A leucine on a helix of the target, a Fido domain-containing protein from Methanothrix thermoacetophila, sits at the centre of this site, with acidic side chains close by. The starting binder, a nanobody, meets it with both its framework and its CDR loops. All structures and binding changes here are computed predictions, not laboratory measurements.

Target sequence: MTRYKITAEMIIEIHDLLGPDLEIQGIRDKGTLDYLVERINKERDVFKRAAWALYLADQHPFWDGQKRTAFYLADMILRADGSTYMKSKIRSYRC

Starting nanobody: QVQLQESGGGLVQAGGSLRLSCAASGNTSDILSTGWYRQAPGKERELVAGILSDGPTIYADSVKGRFTISRDNAKNTVYLQMNSLKPEDTAVYYCAVRARDSEHPDLREKYWGQGTQVTVSS

This is the structural model for those sequences.
Amino acid sequence: MTRYKITAEMIIEIHDLLGPDLEIQGIRDKGTLDYLVERINKERDVFKRAAWALYLADQHPFWDGQKRTAFYLADMILRADGSTYMKSKIRSYRC
Amino acid sequence: QVQLQESGGGLVQAGGSLRLSCAASGNTSDILSTGWYRQAPGKERELVAGILSDGPTIYADSVKGRFTISRDNAKNTVYLQMNSLKPEDTAVYYCAVRARDSEHPDLREKYWGQGTQVTVSS
Repeated sequence: MTRYKITAEMIIEIHDLLGPDLEIQGIRDKGTLDYLVERINKERDVFKRAAWALYLADQHPFWDGQKRTAFYLADMILRADGSTYMKSKIRSYRC
Repeated sequence: QVQLQESGGGLVQAGGSLRLSCAASGNTSDILSTGWYRQAPGKERELVAGILSDGPTIYADSVKGRFTISRDNAKNTVYLQMNSLKPEDTAVYYCAVRARDSEHPDLREKYWGQGTQVTVSS
């Protein structure tokens, strides 16, 4: 079974949809974003992949909206890799 | 610049269906993601569904399994198929896109449609 591959563009576009409602949006730290993508894609364990996605909230690749983006990305990884175990904990993190 | 034209809203009984359309014009090759949002009276606007530039879709939990977002690139139109509608789905529905700035590729501009009312009666 092929693991769901994450790209930097995918994360940026999730942030485009969920992040702050600003007329113009940019990226604060593309290098950090690229690093997180590499770590997520290198990790084989679905729960560790989701944990790397949640770590995005602490690394601030965007100016704002990191938590919403991190939460949805982690949830998407868990759904795409066939696990719902951590859904309730991820939603609590958003709050 | 991008212009969005929404259509397909209206009054429908609970359990019914509607299909919203969001037709884009202008610099449509710059469009990256498209989202449908909704805002009910007294509530914050929320993302309902989105479709990423390379095809993946995302949904709010409240609509998952009932709503489907899709895209017709030939018509530059994004659809929201809304099935099994509930009174709680009553809101103004907005489409929005993020489009890249061709001179500054790290910048993403947001464009909104005018909104279309969806009313679900019990």

The central leucine is target Leu17. Numbering is sequential along each chain, with no antibody scheme, and residues not marked as the target's belong to the binder. Each mutant is made from the template, the best design so far.

How does Gly50→Tyr/Arg98→Leu compare with the template in affinity?

Result: It is predicted to fall far short. In the template, Gly50 in CDR2 grazes target Leu17, while Arg98 in CDR3 rests against target Asp16 and hydrogen-bonds to the backbone of target Leu22. The mutant cannot be placed reliably. A ring at 50 may crowd the interface, and a leucine side chain at 98 cannot form hydrogen bonds, so either edit could be responsible.

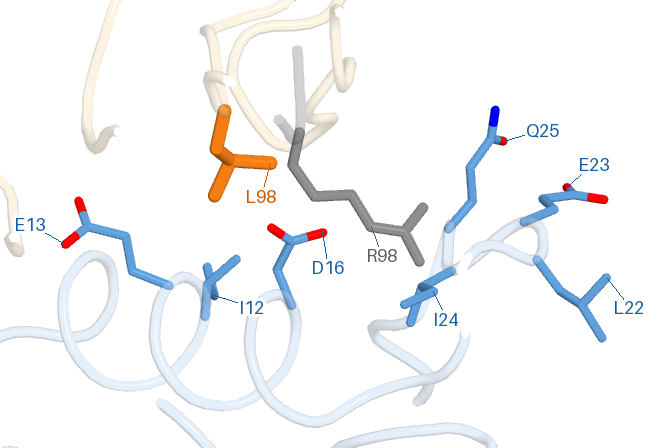
Arg98→Leu, with the old side chain gray, the new one orange, and target residues including Asp16 and Leu22 blue. In every panel, a dashed line is a polar contact in that particular model; the discussion ignores those that don't recur across predictions.

Does Leu52→Ser/Lys110→Arg bind more tightly than the template?

Result: No, less tightly, by prediction. In CDR2, Ser52 gains a hydrogen bond to target Glu13 but gives up leucine's packing against target Met10. In CDR3, Arg110 trades a backbone pairing with target Glu23 for hydrogen bonds to the backbone of target Asp16 and Pro20, and the binder shifts. The new polar contacts may not repay the lost hydrophobic one.

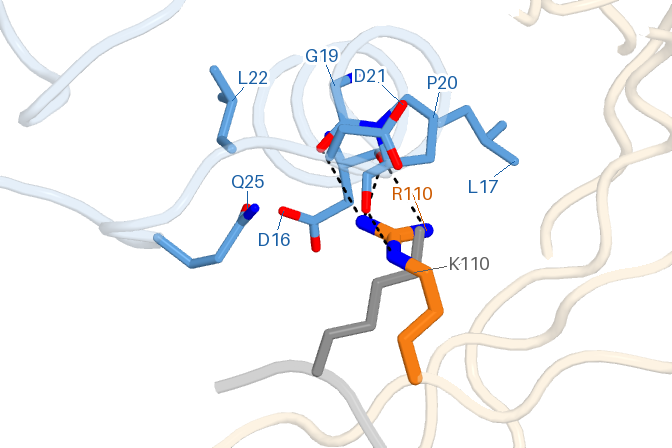
Lys110→Arg beside target Asp16, Pro20 and Asp21.

Is Gly50→Leu/Ile58→Tyr an upgrade for binding?

Result: No, it is a large predicted downgrade. Ile58 in CDR2 normally lies against target Leu17 and Tyr72, and the mutant finds no dependable binding position. Both edits add bulk near target Leu17, which suggests there is little spare room.

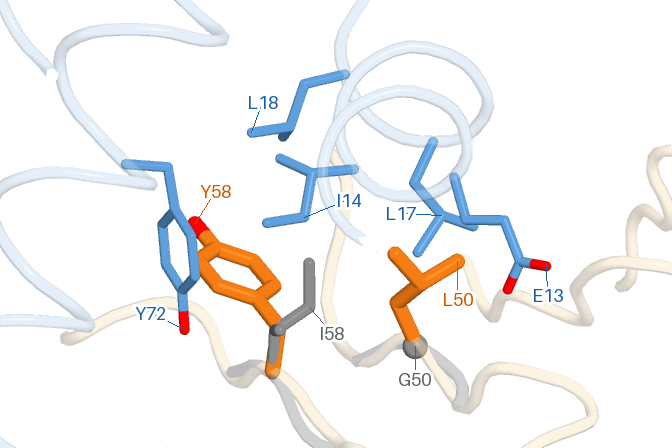
Gly50→Leu/Ile58→Tyr laid onto the template's pose, near target Leu17, Leu18 and Tyr72.

Where does Leu52→Arg/Tyr59→Trp stand against the template?

Result: Its computed affinity falls short. Arg52 forms a salt bridge with target Asp16 but leaves target Met10. The binder moves, and neighbouring Ser53 loses its hydrogen bonds to target Glu13. Position 59 in CDR2 only skims the target with either ring. The salt bridge seems to come at the expense of the existing CDR2 fit.

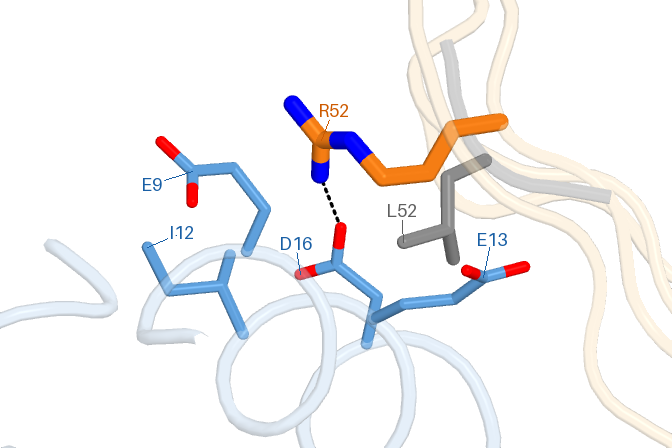
Leu52→Arg near target Glu13 and Asp16, with the old binder laid onto the new pose.

Does Pro56→Leu/Lys110→Tyr hold the target more tightly?

Result: Yes, it is predicted to bind more tightly, and it becomes the template. Where Pro56 in CDR2 hardly reaches the surface, Leu56 settles against target Tyr4, Met10 and Met76, a hydrophobic patch suited to a nonpolar side chain. Tyr110 gives up the backbone pairing with target Glu23, lies against target Asp16 and Pro20, and hydrogen-bonds to that aspartate's backbone. In the shifted pose, Arg98 gains a salt bridge with target Asp16. Either edit, or both, may supply the gain.

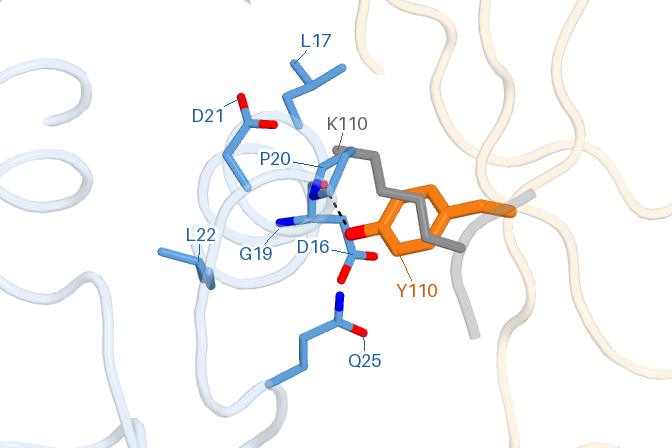
Lys110→Tyr beside target Asp16, Gly19 and Pro20.

Is Leu52→Phe/Ile58→Gln an upgrade over this template?

Result: No, it is modelled as a steep downgrade. Phe52 contacts target Leu17 in place of target Met10, while Gln58 keeps target Tyr72 but loses target Leu17. Leu56 also comes away from target Met10 and Met76. A larger ring and a polar amide plausibly disturb a closely fitted hydrophobic face.

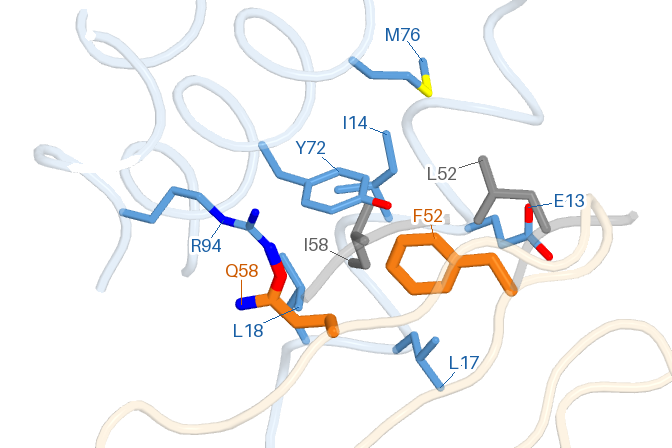
Leu52→Phe/Ile58→Gln near target Glu13, Ile14, Leu17 and Tyr72.

How does His104→Ile/Tyr110→Arg compare in affinity?

Result: It is expected to fall short of the template. Position 104 in CDR3 makes no lasting target contact before or after. Arg110 gains a salt bridge with target Asp21 and a backbone pairing with target Glu23, but the ring's packing on target Asp16 and Pro20 disappears, as does Arg98's salt bridge. Added charge appears a poor exchange for that packing.

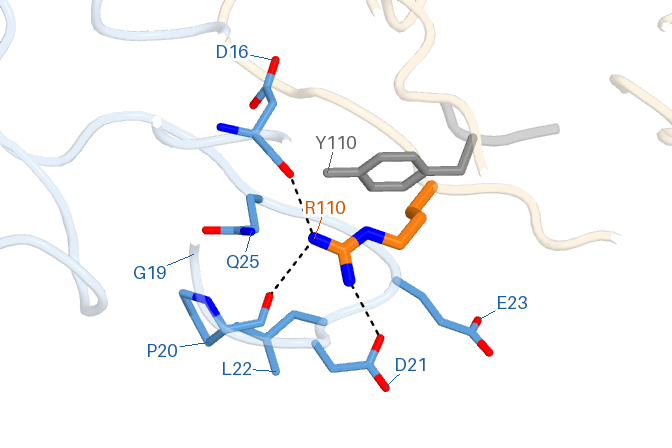
Tyr110→Arg beside target Asp16, Asp21 and Glu23.

Does Leu32→Val/Tyr110→Phe bind more tightly?

Result: No, about as tightly in the prediction, so the template stays. Val32 in CDR1 rests against target Glu13, which leucine only brushes. Phe110 lacks tyrosine's hydrogen bond but still lies on target Asp16 and Pro20. The ring may therefore matter more than its hydroxyl, although the valine could be masking a loss.

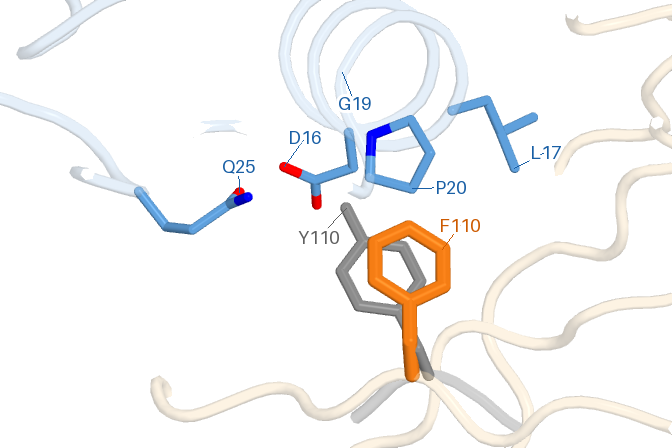
Tyr110→Phe beside target Asp16 and Pro20.

Is Leu32→Phe/His104→Ile an upgrade for binding?

Result: Yes, it is a predicted upgrade, and both edits enter the template. Phe32 turns a glancing contact with target Glu13 into steady packing, plausibly because a broad ring can cover the carbon stem of a glutamate. Ile104, like the histidine, has no steady partner. The contacts point to Phe32, but no mutant tests it alone.

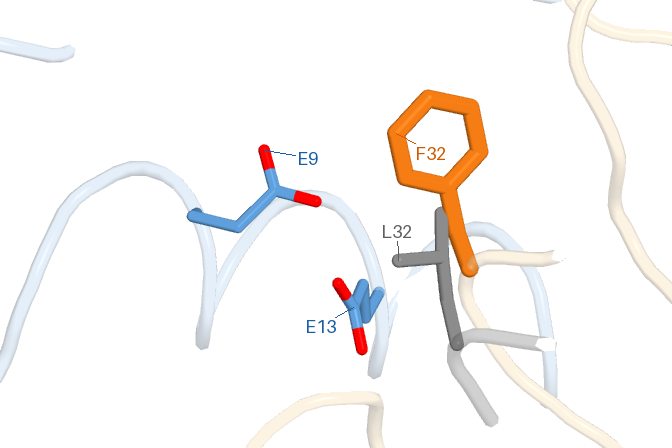
Leu32→Phe beside target Glu9 and Glu13.

How does Leu56→Phe/Tyr110→Lys measure up to the new template?

Result: Its predicted affinity falls far below. Phe56 keeps target Met76 but exchanges target Met10 for target Tyr4. In this template, Tyr110 packs against target Asp16, Pro20 and Gln25 and hydrogen-bonds to target Asp16, Gly19 and Gln25. Lys110 replaces all of this with a salt bridge to target Asp21 and a backbone pairing with target Glu23. Altered packing at both positions probably contributes.

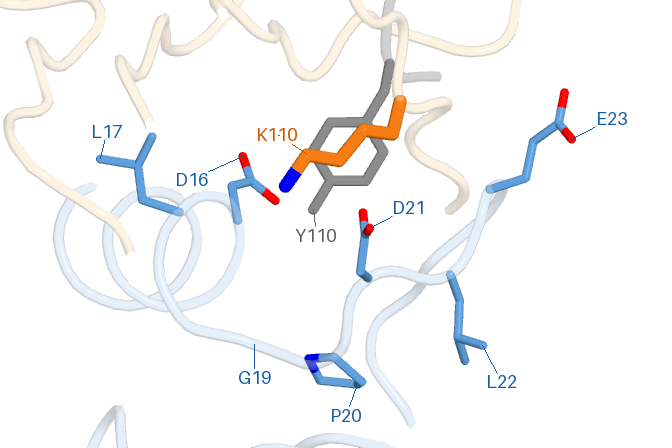
Tyr110→Lys near target Asp16, Pro20, Asp21 and Glu23.

Does Phe32→Tyr/Thr34→Glu bind more tightly than the template?

Result: No, it is computed to bind far less tightly. Tyr32 stays on target Glu13 and adds a hydrogen bond to target Asp16, but adjacent Ser33 loses its packing against target Glu13 and Leu17. Glu34 in CDR1, like threonine, scarcely meets target Leu17, and it brings negative charge toward an acidic site. Either edit may unsettle the loop.

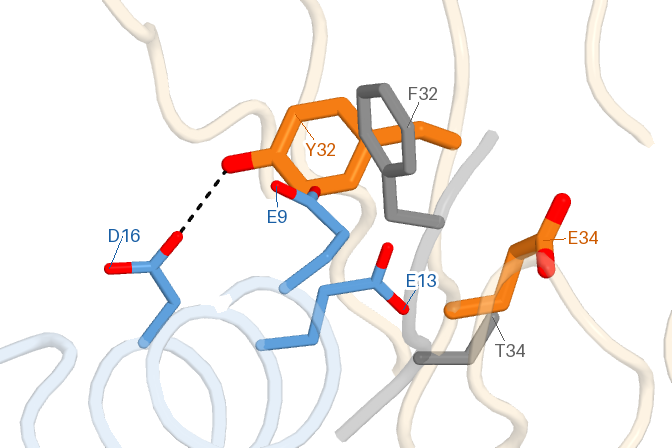
Phe32→Tyr/Thr34→Glu with target Glu9, Glu13 and Asp16.

Is Phe32→Tyr/Asp54→Tyr an upgrade?

Result: No, the prediction is a large downgrade. Tyr54 in CDR2 makes fuller contact with target Met10 than aspartate does, and the binder shifts. Tyr32 again bonds to target Asp16, and Ser33 again loses its packing. The repetition suggests that the added hydroxyl draws CDR1 out of place, though each mutant carries another edit.

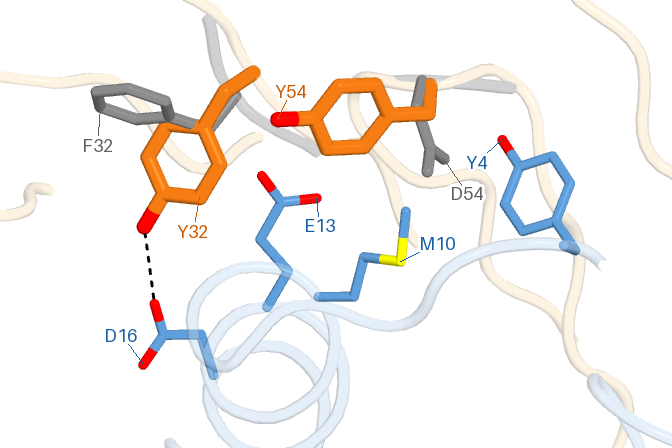
Phe32→Tyr/Asp54→Tyr near target Met10, Glu13 and Asp16, with the old binder laid onto the new pose.

How does Ser33→Thr/Asp54→Ser compare with the template?

Result: It falls short in modelled affinity. Thr33 keeps serine's contacts with target Glu13 and Leu17, and position 54 remains at the fringe. Phe32, however, comes off target Glu13. Threonine's extra methyl may be enough to displace its neighbour.

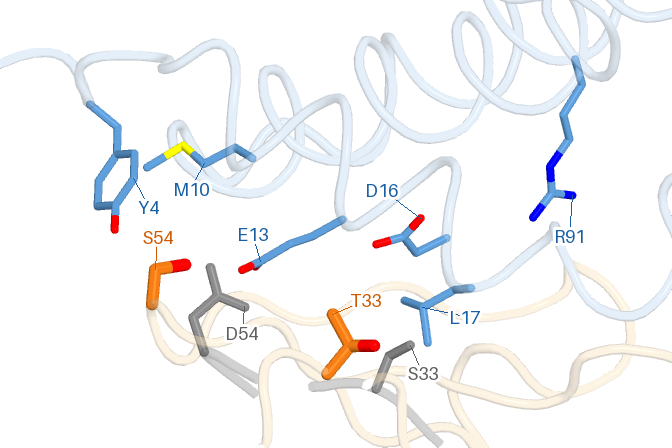
Ser33→Thr/Asp54→Ser near target Met10, Glu13 and Leu17.

Does Ser33→Trp/Gly50→Ser tighten binding?

Result: No, predicted binding is much weaker. Trp33 extends its packing to target Asp16, while Ser50, like glycine, only grazes target Leu17. The binder shifts, Phe32 leaves target Glu13, and both Leu52 and Leu56 leave target Met10. The bulky indole may act as a wedge, gaining contact while prying other residues away.

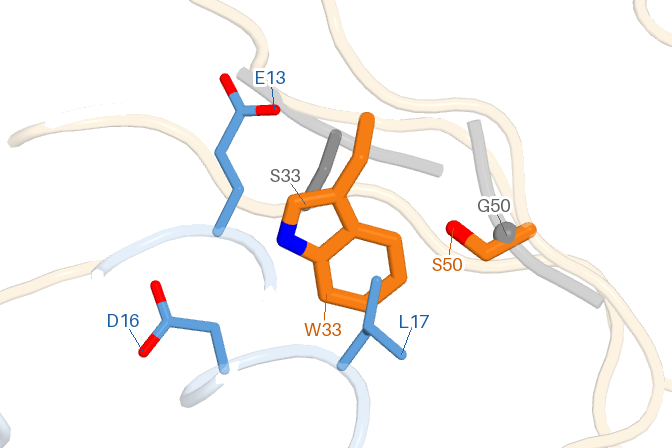
Ser33→Trp/Gly50→Ser with target Glu13, Asp16 and Leu17.

Is Gly50→Arg/Tyr110→Asn an upgrade over the template?

Result: No, it is a severe computed downgrade. The complex is too uncertain for new contacts to be read. Arginine probably needs more room than glycine leaves beside target Leu17, and asparagine has no ring to lay across target Asp16 and Pro20.

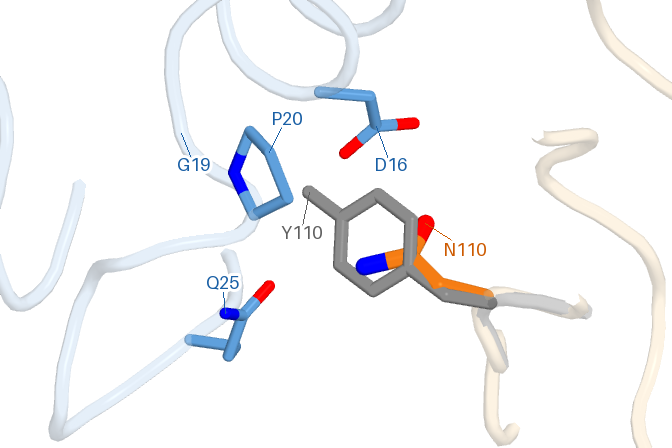
Tyr110→Asn laid onto the template's pose, near target Asp16, Gly19, Pro20 and Gln25.

Where does Thr28→Val/Tyr110→Arg stand in affinity?

Result: It is predicted to trail the template. Neither residue at 28, in CDR1, holds a target contact. Arg110 retains the hydrogen bond to the backbone of target Asp16 and the packing on target Pro20, but loses tyrosine's contacts with target Gly19 and Gln25. Arg98's salt bridge also goes. A flexible chain seems to replace the ring only in part.

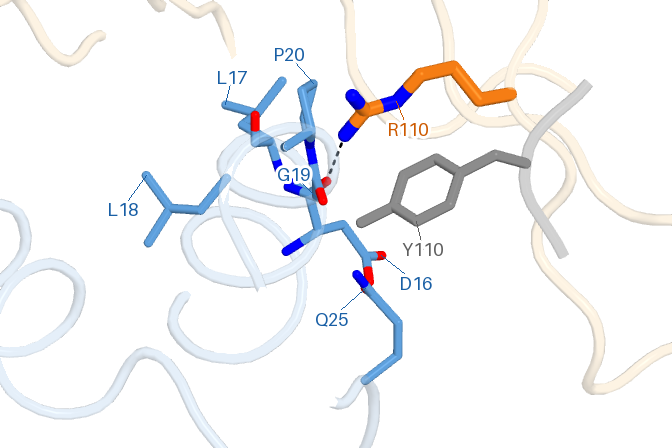
Tyr110→Arg beside target Asp16, Gly19, Pro20 and Gln25.

Does Thr34→Trp/Ile51→Val bind more tightly?

Result: No, it is expected to bind far less tightly. Trp34 engages target Leu17 no more than threonine does, and Val51 in CDR2 loses isoleucine's faint contact with it. These small differences do not explain so large a drop. An indirect change in loop shape is possible, since Ser33 loses its packing on target Glu13 and Leu17, and Tyr110 its packing on target Asp16.

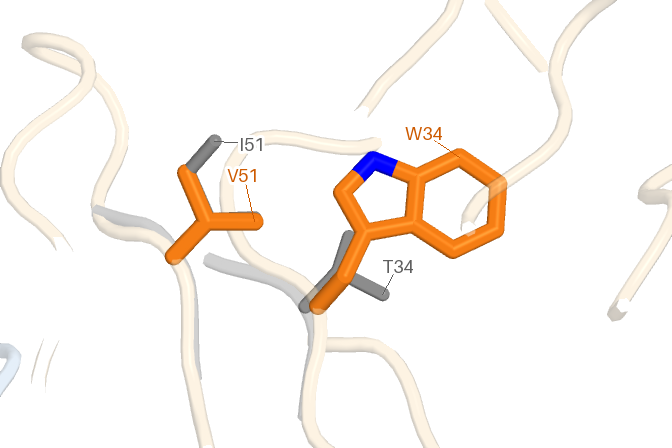
Thr34→Trp/Ile51→Val, with no target residue near enough to draw.

The best design overall carries Leu32→Phe/Pro56→Leu/His104→Ile/Lys110→Tyr. It is predicted to bind far better than the starting nanobody, with a confidently modelled interface.

Final sequence: QVQLQESGGGLVQAGGSLRLSCAASGNTSDIFSTGWYRQAPGKERELVAGILSDGLTIYADSVKGRFTISRDNAKNTVYLQMNSLKPEDTAVYYCAVRARDSEIPDLREYYWGQGTQVTVSS

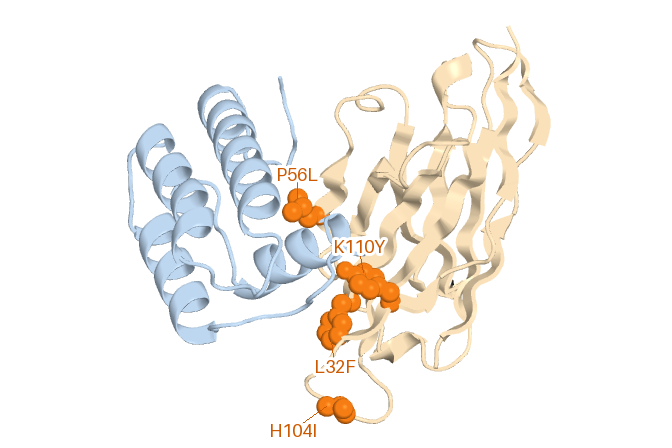
The whole final complex, with the target pale blue, the binder pale orange and the side chains that differ from the start as orange spheres.

For this target, the predictions favor a closely fitted hydrophobic face. Aliphatic side chains suit CDR2, with Leu52 and Leu56 on target Met10, Leu56 also on target Met76, and Ile58 on target Leu17 and Tyr72. Aromatic rings suit positions 32 and 110: phenylalanine at 32 against target Glu13, and tyrosine, or probably phenylalanine, at 110 across target Asp16 and Pro20. The best design also keeps polar partners for the acidic helix, with Ser53 at target Glu13, Arg98 at target Asp16, and Arg108 at target Glu9 and Asp16.

The predictions favor leaving Ser33, Thr34 and Gly50 small near target Leu17. They disfavor tyrosine at 32, polar or aromatic replacements at 52 and 58, and lysine, arginine or asparagine in place of the ring at 110. Because the edits come in pairs, each preference is an inference. Across these mutants, a new hydrogen bond or salt bridge seldom improves predicted binding when it costs established packing.